Substitutions in a minibinder against small ribosomal subunit protein bS6m

The target is small ribosomal subunit protein bS6m, from Euteleostomi.

Target sequence: MPRYELALILKAMQRPEAAAALRRTVETLLERGAVVRDLENLGERRLPYKVSKHNQRHTHGGYYLIDFHASPSVVKGVLNHLERDVDVIRPTMLKKDAEGSQGSQASQAQCCGPSPAQTNKRPST

Starting binder sequence: QNFRRPSRRQRRMIRILRRIYRRLIRRSRSRRTKKLLKVMFLILIDMVLEMDEEELREFRRDLRRIYRELLEMIRRERN

Modelled complex:
Amino acid sequence: MPRYELALILKAMQRPEAAAALRRTVETLLERGAVVRDLENLGERRLPYKVSKHNQRHTHGGYYLIDFHASPSVVKGVLNHLERDVDVIRPTMLKKDAEGSQGSQASQAQCCGPSPAQTNKRPST
Amino acid sequence: QNFRRPSRRQRRMIRILRRIYRRLIRRSRSRRTKKLLKVMFLILIDMVLEMDEEELREFRRDLRRIYRELLEMIRRERN
């Protein structure tokens, strides 16, 4: 199964609410057949640009990374689900290469993976 | 989500963002800060793909401020 990294930005919330939103996200991944490898909390801080979502303007958010394996159809379904979640400011999916880790983190532009999954690029077939 | 091809201006903006991202990544020493930068630039790119021409012009004017704020974040990790 291809490997993905979900960059998840949650609205600023108290810890119990943030935990619930994360739990919903992970449960959705698991229910759809994903294999979750890791979840990392990068903390709450300012957004790099103002984001309006669900009729609310956000200046801060909680940053999370979820590393997992799934089919491309699962990824599409999860993104659709997260777009409807009122606690999620922005979900963004990054496809990771089969050789695992991103090679070197700053080595080349092509592997810097800030290419959204919505480029409709399937995993290497 | 985004089914259409990005416009010429959107593609140009994304190239600028990726160049800035690479520059900031090279200056960062912390793996945590590198991961933060990755997420931040994924958001910025995703937003650009949704912007119209007027929004892109506004974003471009704000880009210098965005760069300075991110550079300050990196500088704080060095101290």
């Amino acid at each position: 199964m291809p490997r993905y990294e979900l960059a998840l930005i949650l609205k600023a919330m108290q810890r119990p609410e943030a935990a619930a939103a994360l739990r919903r996200t992970v449960e959705t991944l698991l229910e759809r057949g994903a294999v979750v490898r890791d979840l990392e909390n990068l903390g709450e801080r300012r957004l790099p640009y103002k984001v309006s979502k669900h009729n609310q303007r956000h200046t801060h958010g909680g940053y999370y990374l979820i590393d997992f394996h799934a089919s491309p159809s699962v990824v599409k379904g999860v993104l659709n689900h997260l777009e409807r979640d009122v606690d999620v400011i922005r979900p963004t999916m990054l496809k990771k290469d089969a050789e695992g880790s991103q090679g070197s983190q700053a080595s080349q532009a092509q592997c810097c993976g800030p290419s959204p999954a919505q480029t409709n690029k399937r995993p290497s077939t | 989500q985004n089914f259409r091809r990005p416009s010429r201006r959107q593609r140009r903006m994304i190239r600028i963002l990726r160049r800035i991202y690479r520059r900031l990544i090279r200056r960062s020493r912390s793996r945590r800060t590198k991961k933060l930068l990755k997420v931040m630039f994924l958001i910025l790119i995703d937003m650009v793909l949704e912007m119209d021409e007027e929004e892109l012009r506004e974003f471009r004017r704000d880009l210098r401020r965005i760069y300075r704020e991110l550079l300050e974040m990196i500088r704080r990790e060095r101290n």

Every structure and binding effect here is computed, not measured.

The first mutant carries F3L, at a binder loop position where Phe3 has no lasting contact with the target. With F3L, the predicted association of the binder with the target seems to hold. Leu3 finds no partner either, and the binder's Met47 loses its contact with target Arg90 at no apparent cost. The starting design remains the incumbent, the best design so far and the parent of the next mutant.

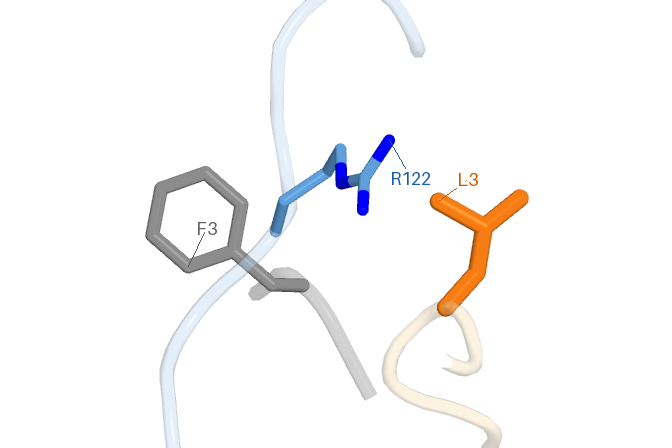
F3L near target Arg122, with the old binder overlaid on the new pose, the old side chain in gray, the new one in orange and the target in blue. Dashes in these pictures mark polar contacts in a single prediction; the text follows the consensus of the predictions, so the two can differ.

L49F replaces Leu49, which lies in the binder's second helix and does not engage the target. The substitution leaves the modelled hold on the target about as it was in the incumbent. Phe49 also stays out of the interface, so the larger ring probably has nothing to add, and it is not kept.

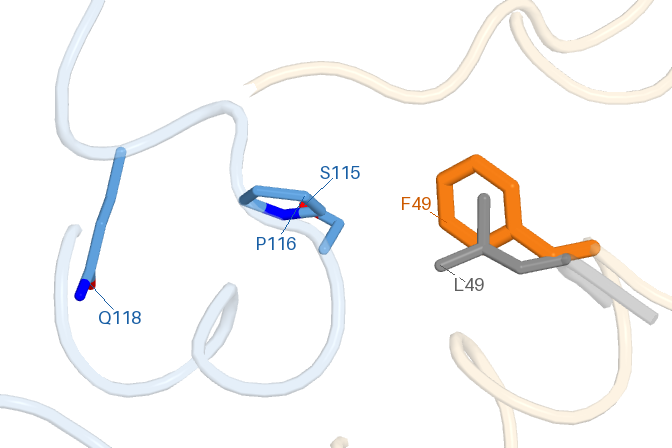
L49F, shown with target Ser115, Pro116 and Gln118.

E50W and M51V come together. Binder Glu50, in the second helix, forms a salt bridge with target Arg90, and Met51, in the following loop, rests against target Tyr49. Set against the incumbent, this mutant is predicted to be a weaker binder. Trp50 only grazes target Lys121, Val51 has no stable partner, and binder Met47 comes away from target Val51 and Arg90. The loss of nonpolar packing may contribute, but the effects of the two substitutions cannot be separated.

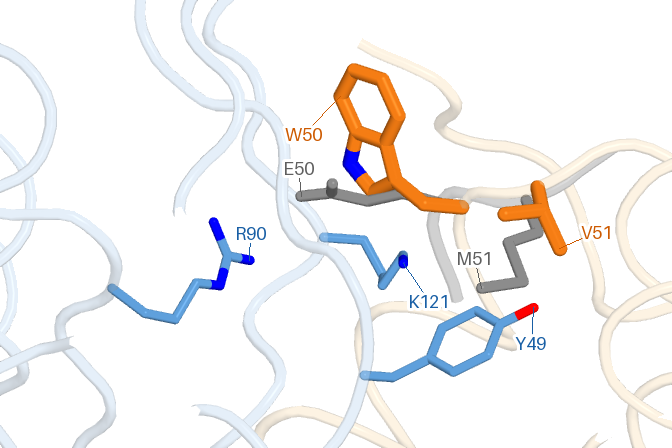
E50W and M51V, shown with target Tyr49, Arg90 and Lys121.

K34S and L44V both fall in the binder's second helix, where Lys34 has no regular partner and Leu44 lies against target Pro48. The computed affinity of this mutant comes out behind that of the incumbent. Ser34 is still unengaged and Val44 still meets Pro48, so the contacts do not explain the drop. Serine and valine both favor a helix less than the residues they replace, which is one possible cause.

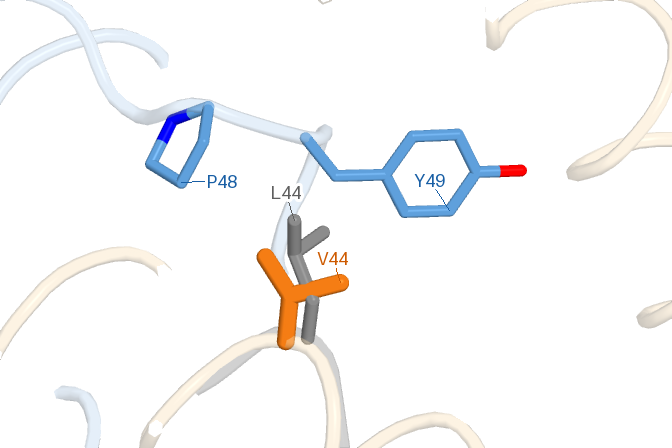
L44V, shown with target Pro48 and Tyr49.

I25V shortens Ile25, a residue of the binder's first helix with no persistent target contact. With I25V, the modelled association seems about the same as the incumbent's. Val25 is likewise outside the interface, where a missing methyl group presumably matters little. The starting design stays in place.

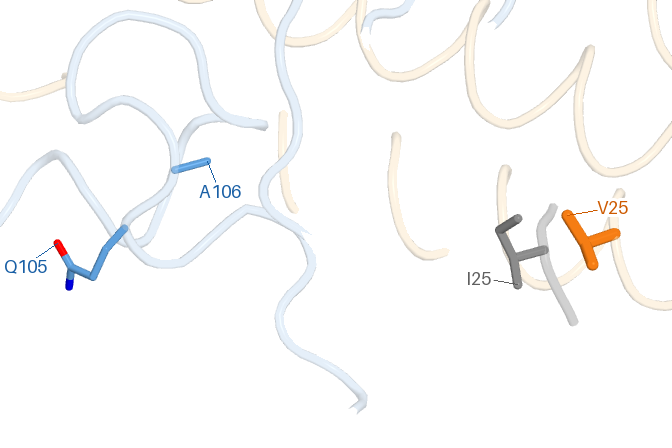
I25V, shown with target Gln105 and Ala106.

F59M changes Phe59, whose ring in the binder's third helix sits against target Tyr49. It leaves the predicted hold on the target much as it was, and is not adopted. The binder shifts its pose, but Met59 still meets Tyr49. A flexible nonpolar chain can apparently stand in for the aromatic ring.

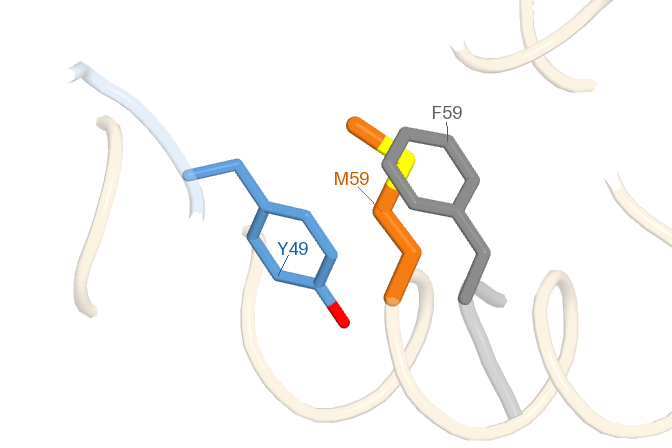
F59M, shown with target Tyr49.

L36D puts an aspartate in place of Leu36, which reaches from the binder's second helix to target Leu42, Arg45 and Tyr63. Set against the incumbent, the L36D mutant is predicted to be a far weaker binder. Asp36 stays against Arg45 and forms a salt bridge with it, but no longer touches the target's Leu42 or Tyr63. The new ion pair probably cannot repay the lost hydrophobic packing and the cost of stripping water from a carboxylate.

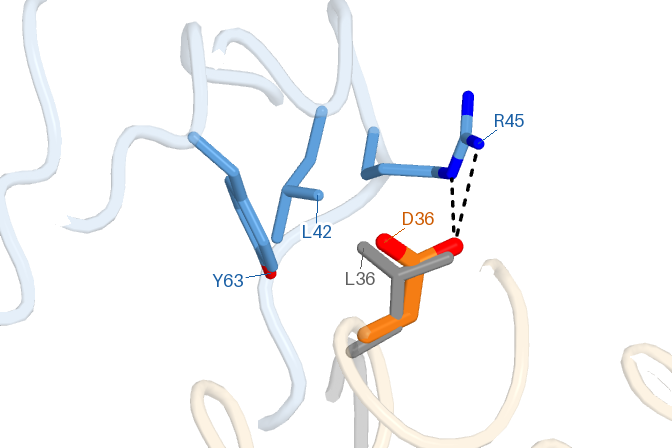
L36D, shown with target Leu42, Arg45 and Tyr63.

M47W is paired with L49M in the binder's second helix. Met47 touches target Tyr49, Val51 and Arg90, while binder Leu49 has no settled contact. The predicted affinity of the pair falls behind the incumbent's. The pose moves, Trp47 keeps Tyr49 and Val51 but not Arg90, and binder Met49 stays unengaged. Earlier mutants lose the same Arg90 contact harmlessly, so the bulk of the indole is a likelier cause, though neither substitution is tested alone.

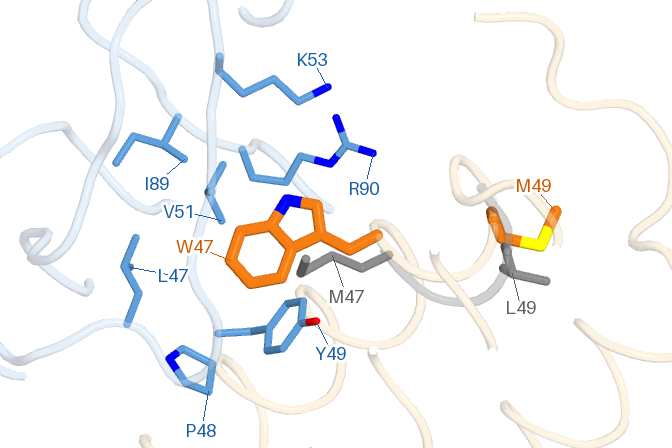
M47W and L49M, shown with target residues including Pro48, Tyr49, Val51 and Arg90.

I43L exchanges Ile43, in the binder's second helix, for its isomer. The isoleucine touches only target Ile9. I43L leaves the predicted hold on the target tighter than the incumbent's. Leu43 keeps Ile9 and also reaches target Pro48, Val51 and Arg90. Nearby, binder Leu42 gains target Leu94, binder Asp46 trades its salt bridge with Arg90 for a hydrogen bond to target Thr92, and binder Met47 leaves Arg90. Moving the side-chain branch one carbon outward seems to fill this largely nonpolar patch better with no added bulk. The I43L mutant becomes the incumbent.

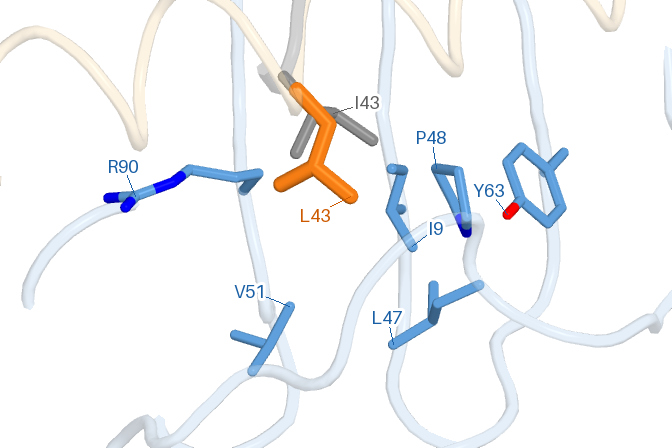
I43L, shown with target Ile9, Leu47, Pro48, Val51, Tyr63 and Arg90.

F59W enlarges the ring of binder Phe59, which rests on target Tyr49. Set against the new incumbent, this mutant is computed to be a weaker binder. Trp59 still meets Tyr49, but the pose changes: binder Ile66 gains target Pro48, while binder Met51 loses Tyr49 and binder Glu58 loses a salt bridge with target Lys50. Since methionine is tolerated here, tryptophan may simply be too large to fit without displacing its neighbors.

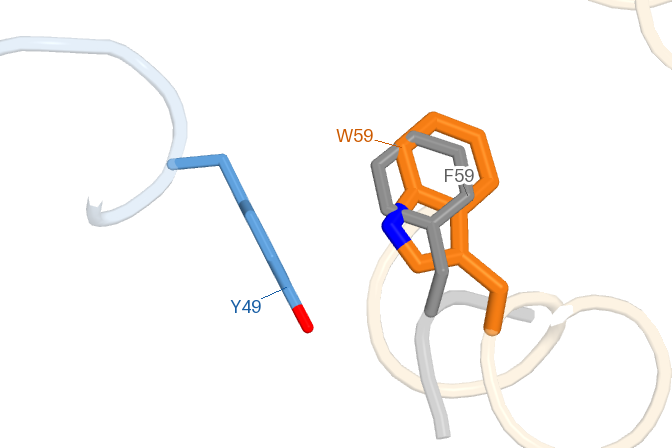
F59W, shown with target Tyr49.

E58A and E69F alter the binder's third helix, where Glu58 pairs with target Lys50 and Glu69 has no consistent partner. The predicted affinity comes out about even with the incumbent's. In a shifted pose, Ala58 just brushes target Tyr49, and Phe69 lies against target Arg46, Leu47 and Pro48. Binder Asp46 switches from its hydrogen bond with Thr92 back to a salt bridge with Arg90. The added packing may offset the lost Lys50 pairing, or both may matter little. Neither substitution is carried forward.

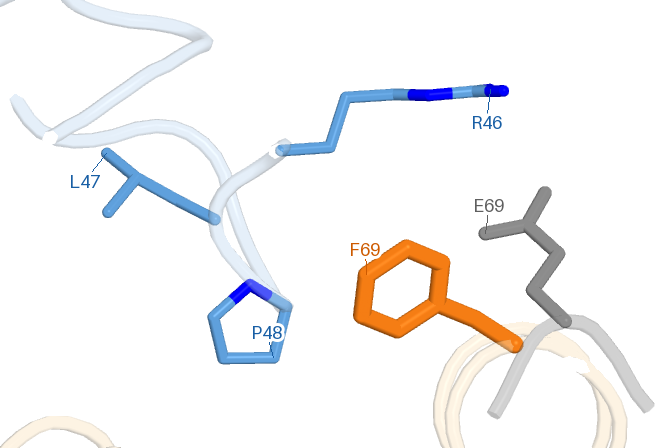
E69F, shown with target Arg46, Leu47 and Pro48.

R18N replaces Arg18, in the binder's first helix, which makes no sustained contact with the target. With R18N, the computed association seems to hold, and the incumbent stays. Asn18 now touches target Cys111 and Cys112, which suggests that a new contact need not bring a gain.

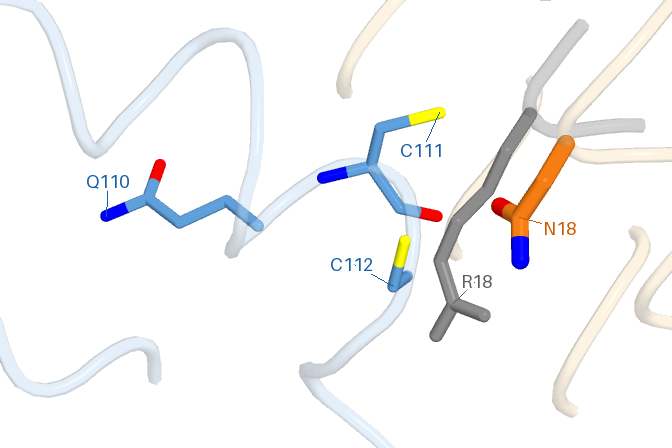
R18N, shown with target Gln110, Cys111 and Cys112.

R32I is combined with F59M. Arg32, in the binder's second helix, lies against target Leu42 and hydrogen bonds to its backbone, close to the like charge of target Arg45; binder Phe59 touches target Tyr49. The pair leaves the modelled hold about where the incumbent has it, and is not kept. Ile32 hardly reaches target Leu42, Met59 keeps Tyr49, and binder Leu44 gains that tyrosine too. Relief of charge repulsion may balance the lost hydrogen bond.

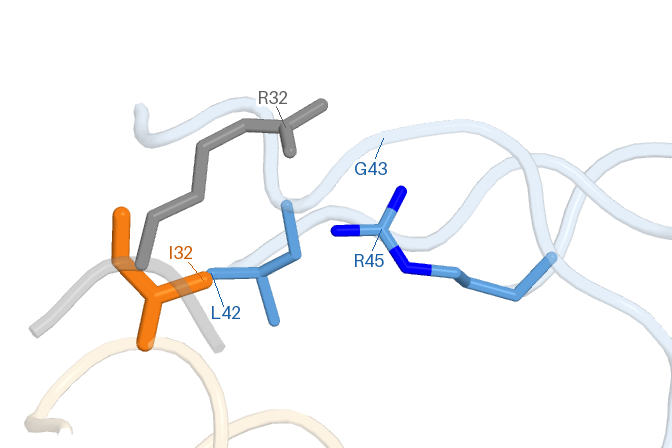
R32I, shown with target Leu42, Gly43 and Arg45.

K35Y changes Lys35 of the binder's second helix, which runs along target Glu40, Leu42 and Leu65 and forms a salt bridge with Glu40. Set against the incumbent, the K35Y mutant is expected to be a weaker binder. Tyr35 touches the same residues but cannot form the ion pair. The pose shifts, and binder Asp46 regains its salt bridge with target Arg90. Lysine probably suits this spot because it offers both a nonpolar stem and a positive tip.

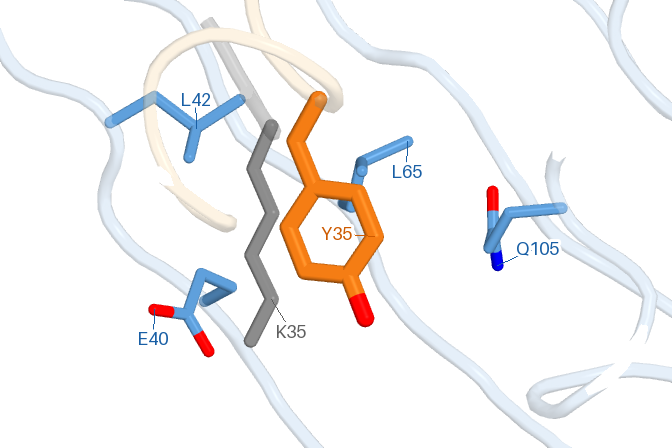
K35Y, shown with target Glu40, Leu42, Leu65 and Gln105.

I45P and D62P fall in the binder's second and third helices. Ile45 has no stable target contact, while Asp62 sits against target Tyr49 and hydrogen bonds to it. The predicted affinity comes out far behind the incumbent's. Pro45 has no partner, and Pro62 only skims target Pro48. In the altered pose, binder Val39, Leu42 and Leu43 lose target Ile9, Thr92 and Pro48 respectively, although Val39 gains target Leu42. Binder Lys38 and Arg65 also approach the like charges of target Lys96 and Arg46. Proline lacks the backbone amide hydrogen that a helix relies on, so distortion of either helix could explain such widespread changes.

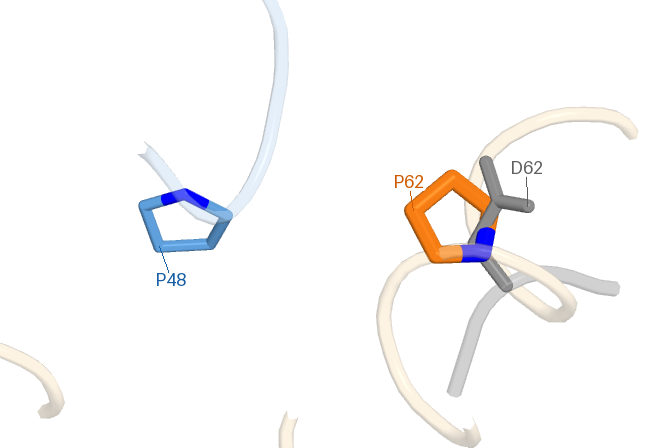
D62P near target Pro48, with the old binder overlaid on the new pose.

V39I comes with F59M. Val39, in the binder's second helix, nestles among target Ala7, Ile9, Tyr63 and Leu65, and binder Phe59 meets target Tyr49. With these substitutions, the predicted association seems to hold at the incumbent's level, and neither is retained. Ile39 and Met59 keep the same partners, so the site around position 39 apparently has room for another methyl group. Binder Leu44 gains Tyr49, and binder Asp46 gives up its hydrogen bond to target Thr92 and replaces Glu50 as the salt-bridge partner of target Arg90.

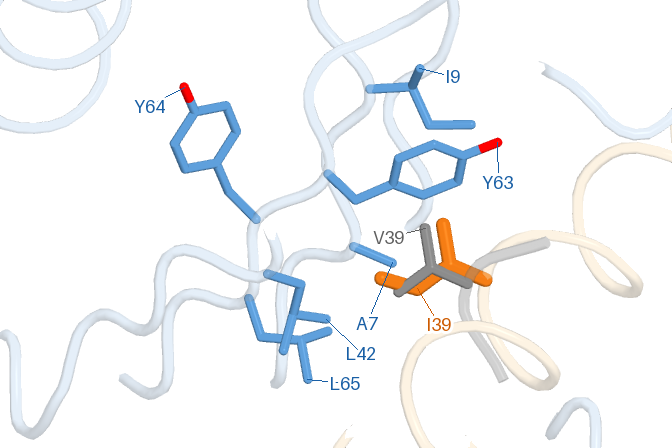
V39I, shown with target Ala7, Ile9, Leu42, Tyr63, Tyr64 and Leu65.

F3L is paired with D46H. Binder Phe3 has no lasting target contact, while Asp46, in the second helix, lies against target Arg90 and hydrogen bonds to target Thr92. The pair leaves the predicted hold on the target tighter than the incumbent's. Leu3 remains unengaged, His46 both rests on Arg90 and hydrogen bonds to it, and binder Glu50 loses its salt bridge with that arginine. A neutral imidazole can accept a hydrogen bond from arginine while offering a flat surface for packing. F3L alone makes little difference to the starting design, which points to D46H as the likelier cause, although it is not tested by itself. Both substitutions are kept.

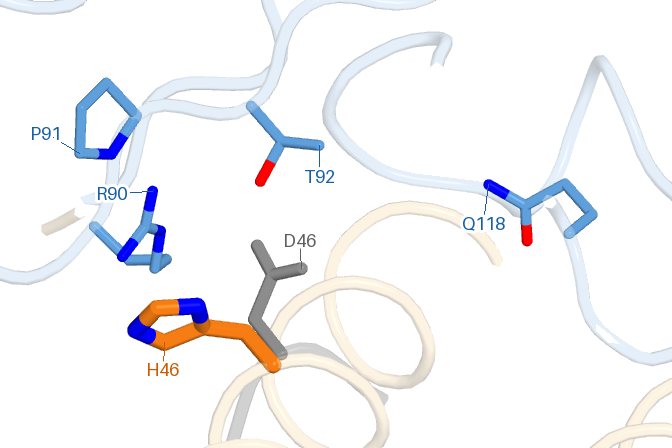
D46H, shown with target Arg90, Pro91, Thr92 and Gln118.

The best design overall carries F3L, I43L and D46H. It is predicted to bind far better than the starting design, and its interface is modelled with confidence.

Final binder sequence: QNLRRPSRRQRRMIRILRRIYRRLIRRSRSRRTKKLLKVMFLLLIHMVLEMDEEELREFRRDLRRIYRELLEMIRRERN

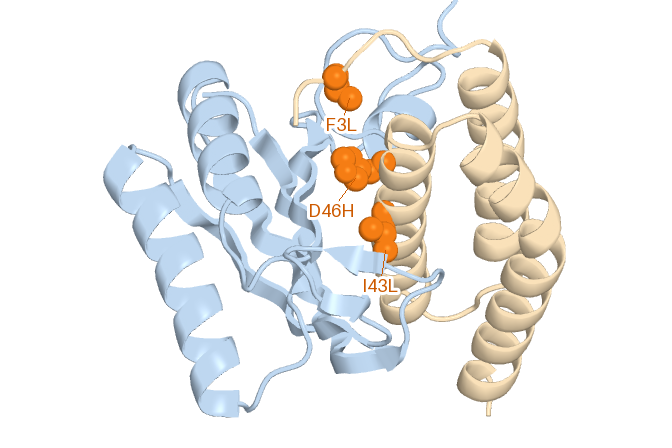
The whole final complex, with the target in pale blue, the binder in pale orange and the side chains that differ from the start as orange spheres.

Against this target, the predictions favor a binder whose second helix presents a well-fitted nonpolar face. On that face, Leu36 meets target Arg45 and Tyr63, valine or isoleucine at 39 sits among target Ala7, Ile9, Tyr63 and Leu65, and binder Met40, Leu44 and Met47 cover the target's loop around Pro48 and Tyr49. Binder Leu42 lies against target Thr92 and Leu94. At position 43, leucine is favored over isoleucine, apparently because it spans from target Ile9 to Pro48, Val51 and Arg90. The third helix adds support at target Tyr49 through phenylalanine or methionine at 59, a hydrogen-bonding Asp62, and Ile66.

Around that core, the predictions favor lysine at binder position 35, opposite target Glu40, and probably histidine at 46, against target Arg90. They disfavor aspartate at 36, even with an arginine to pair with, as well as tyrosine at 35 and tryptophan at 59. Mutants with paired substitutions also suggest avoiding prolines in the contacting helices, tryptophan at 47 or 50, and valine at 44 or 51. Single substitutions at binder positions outside the interface make little predicted difference.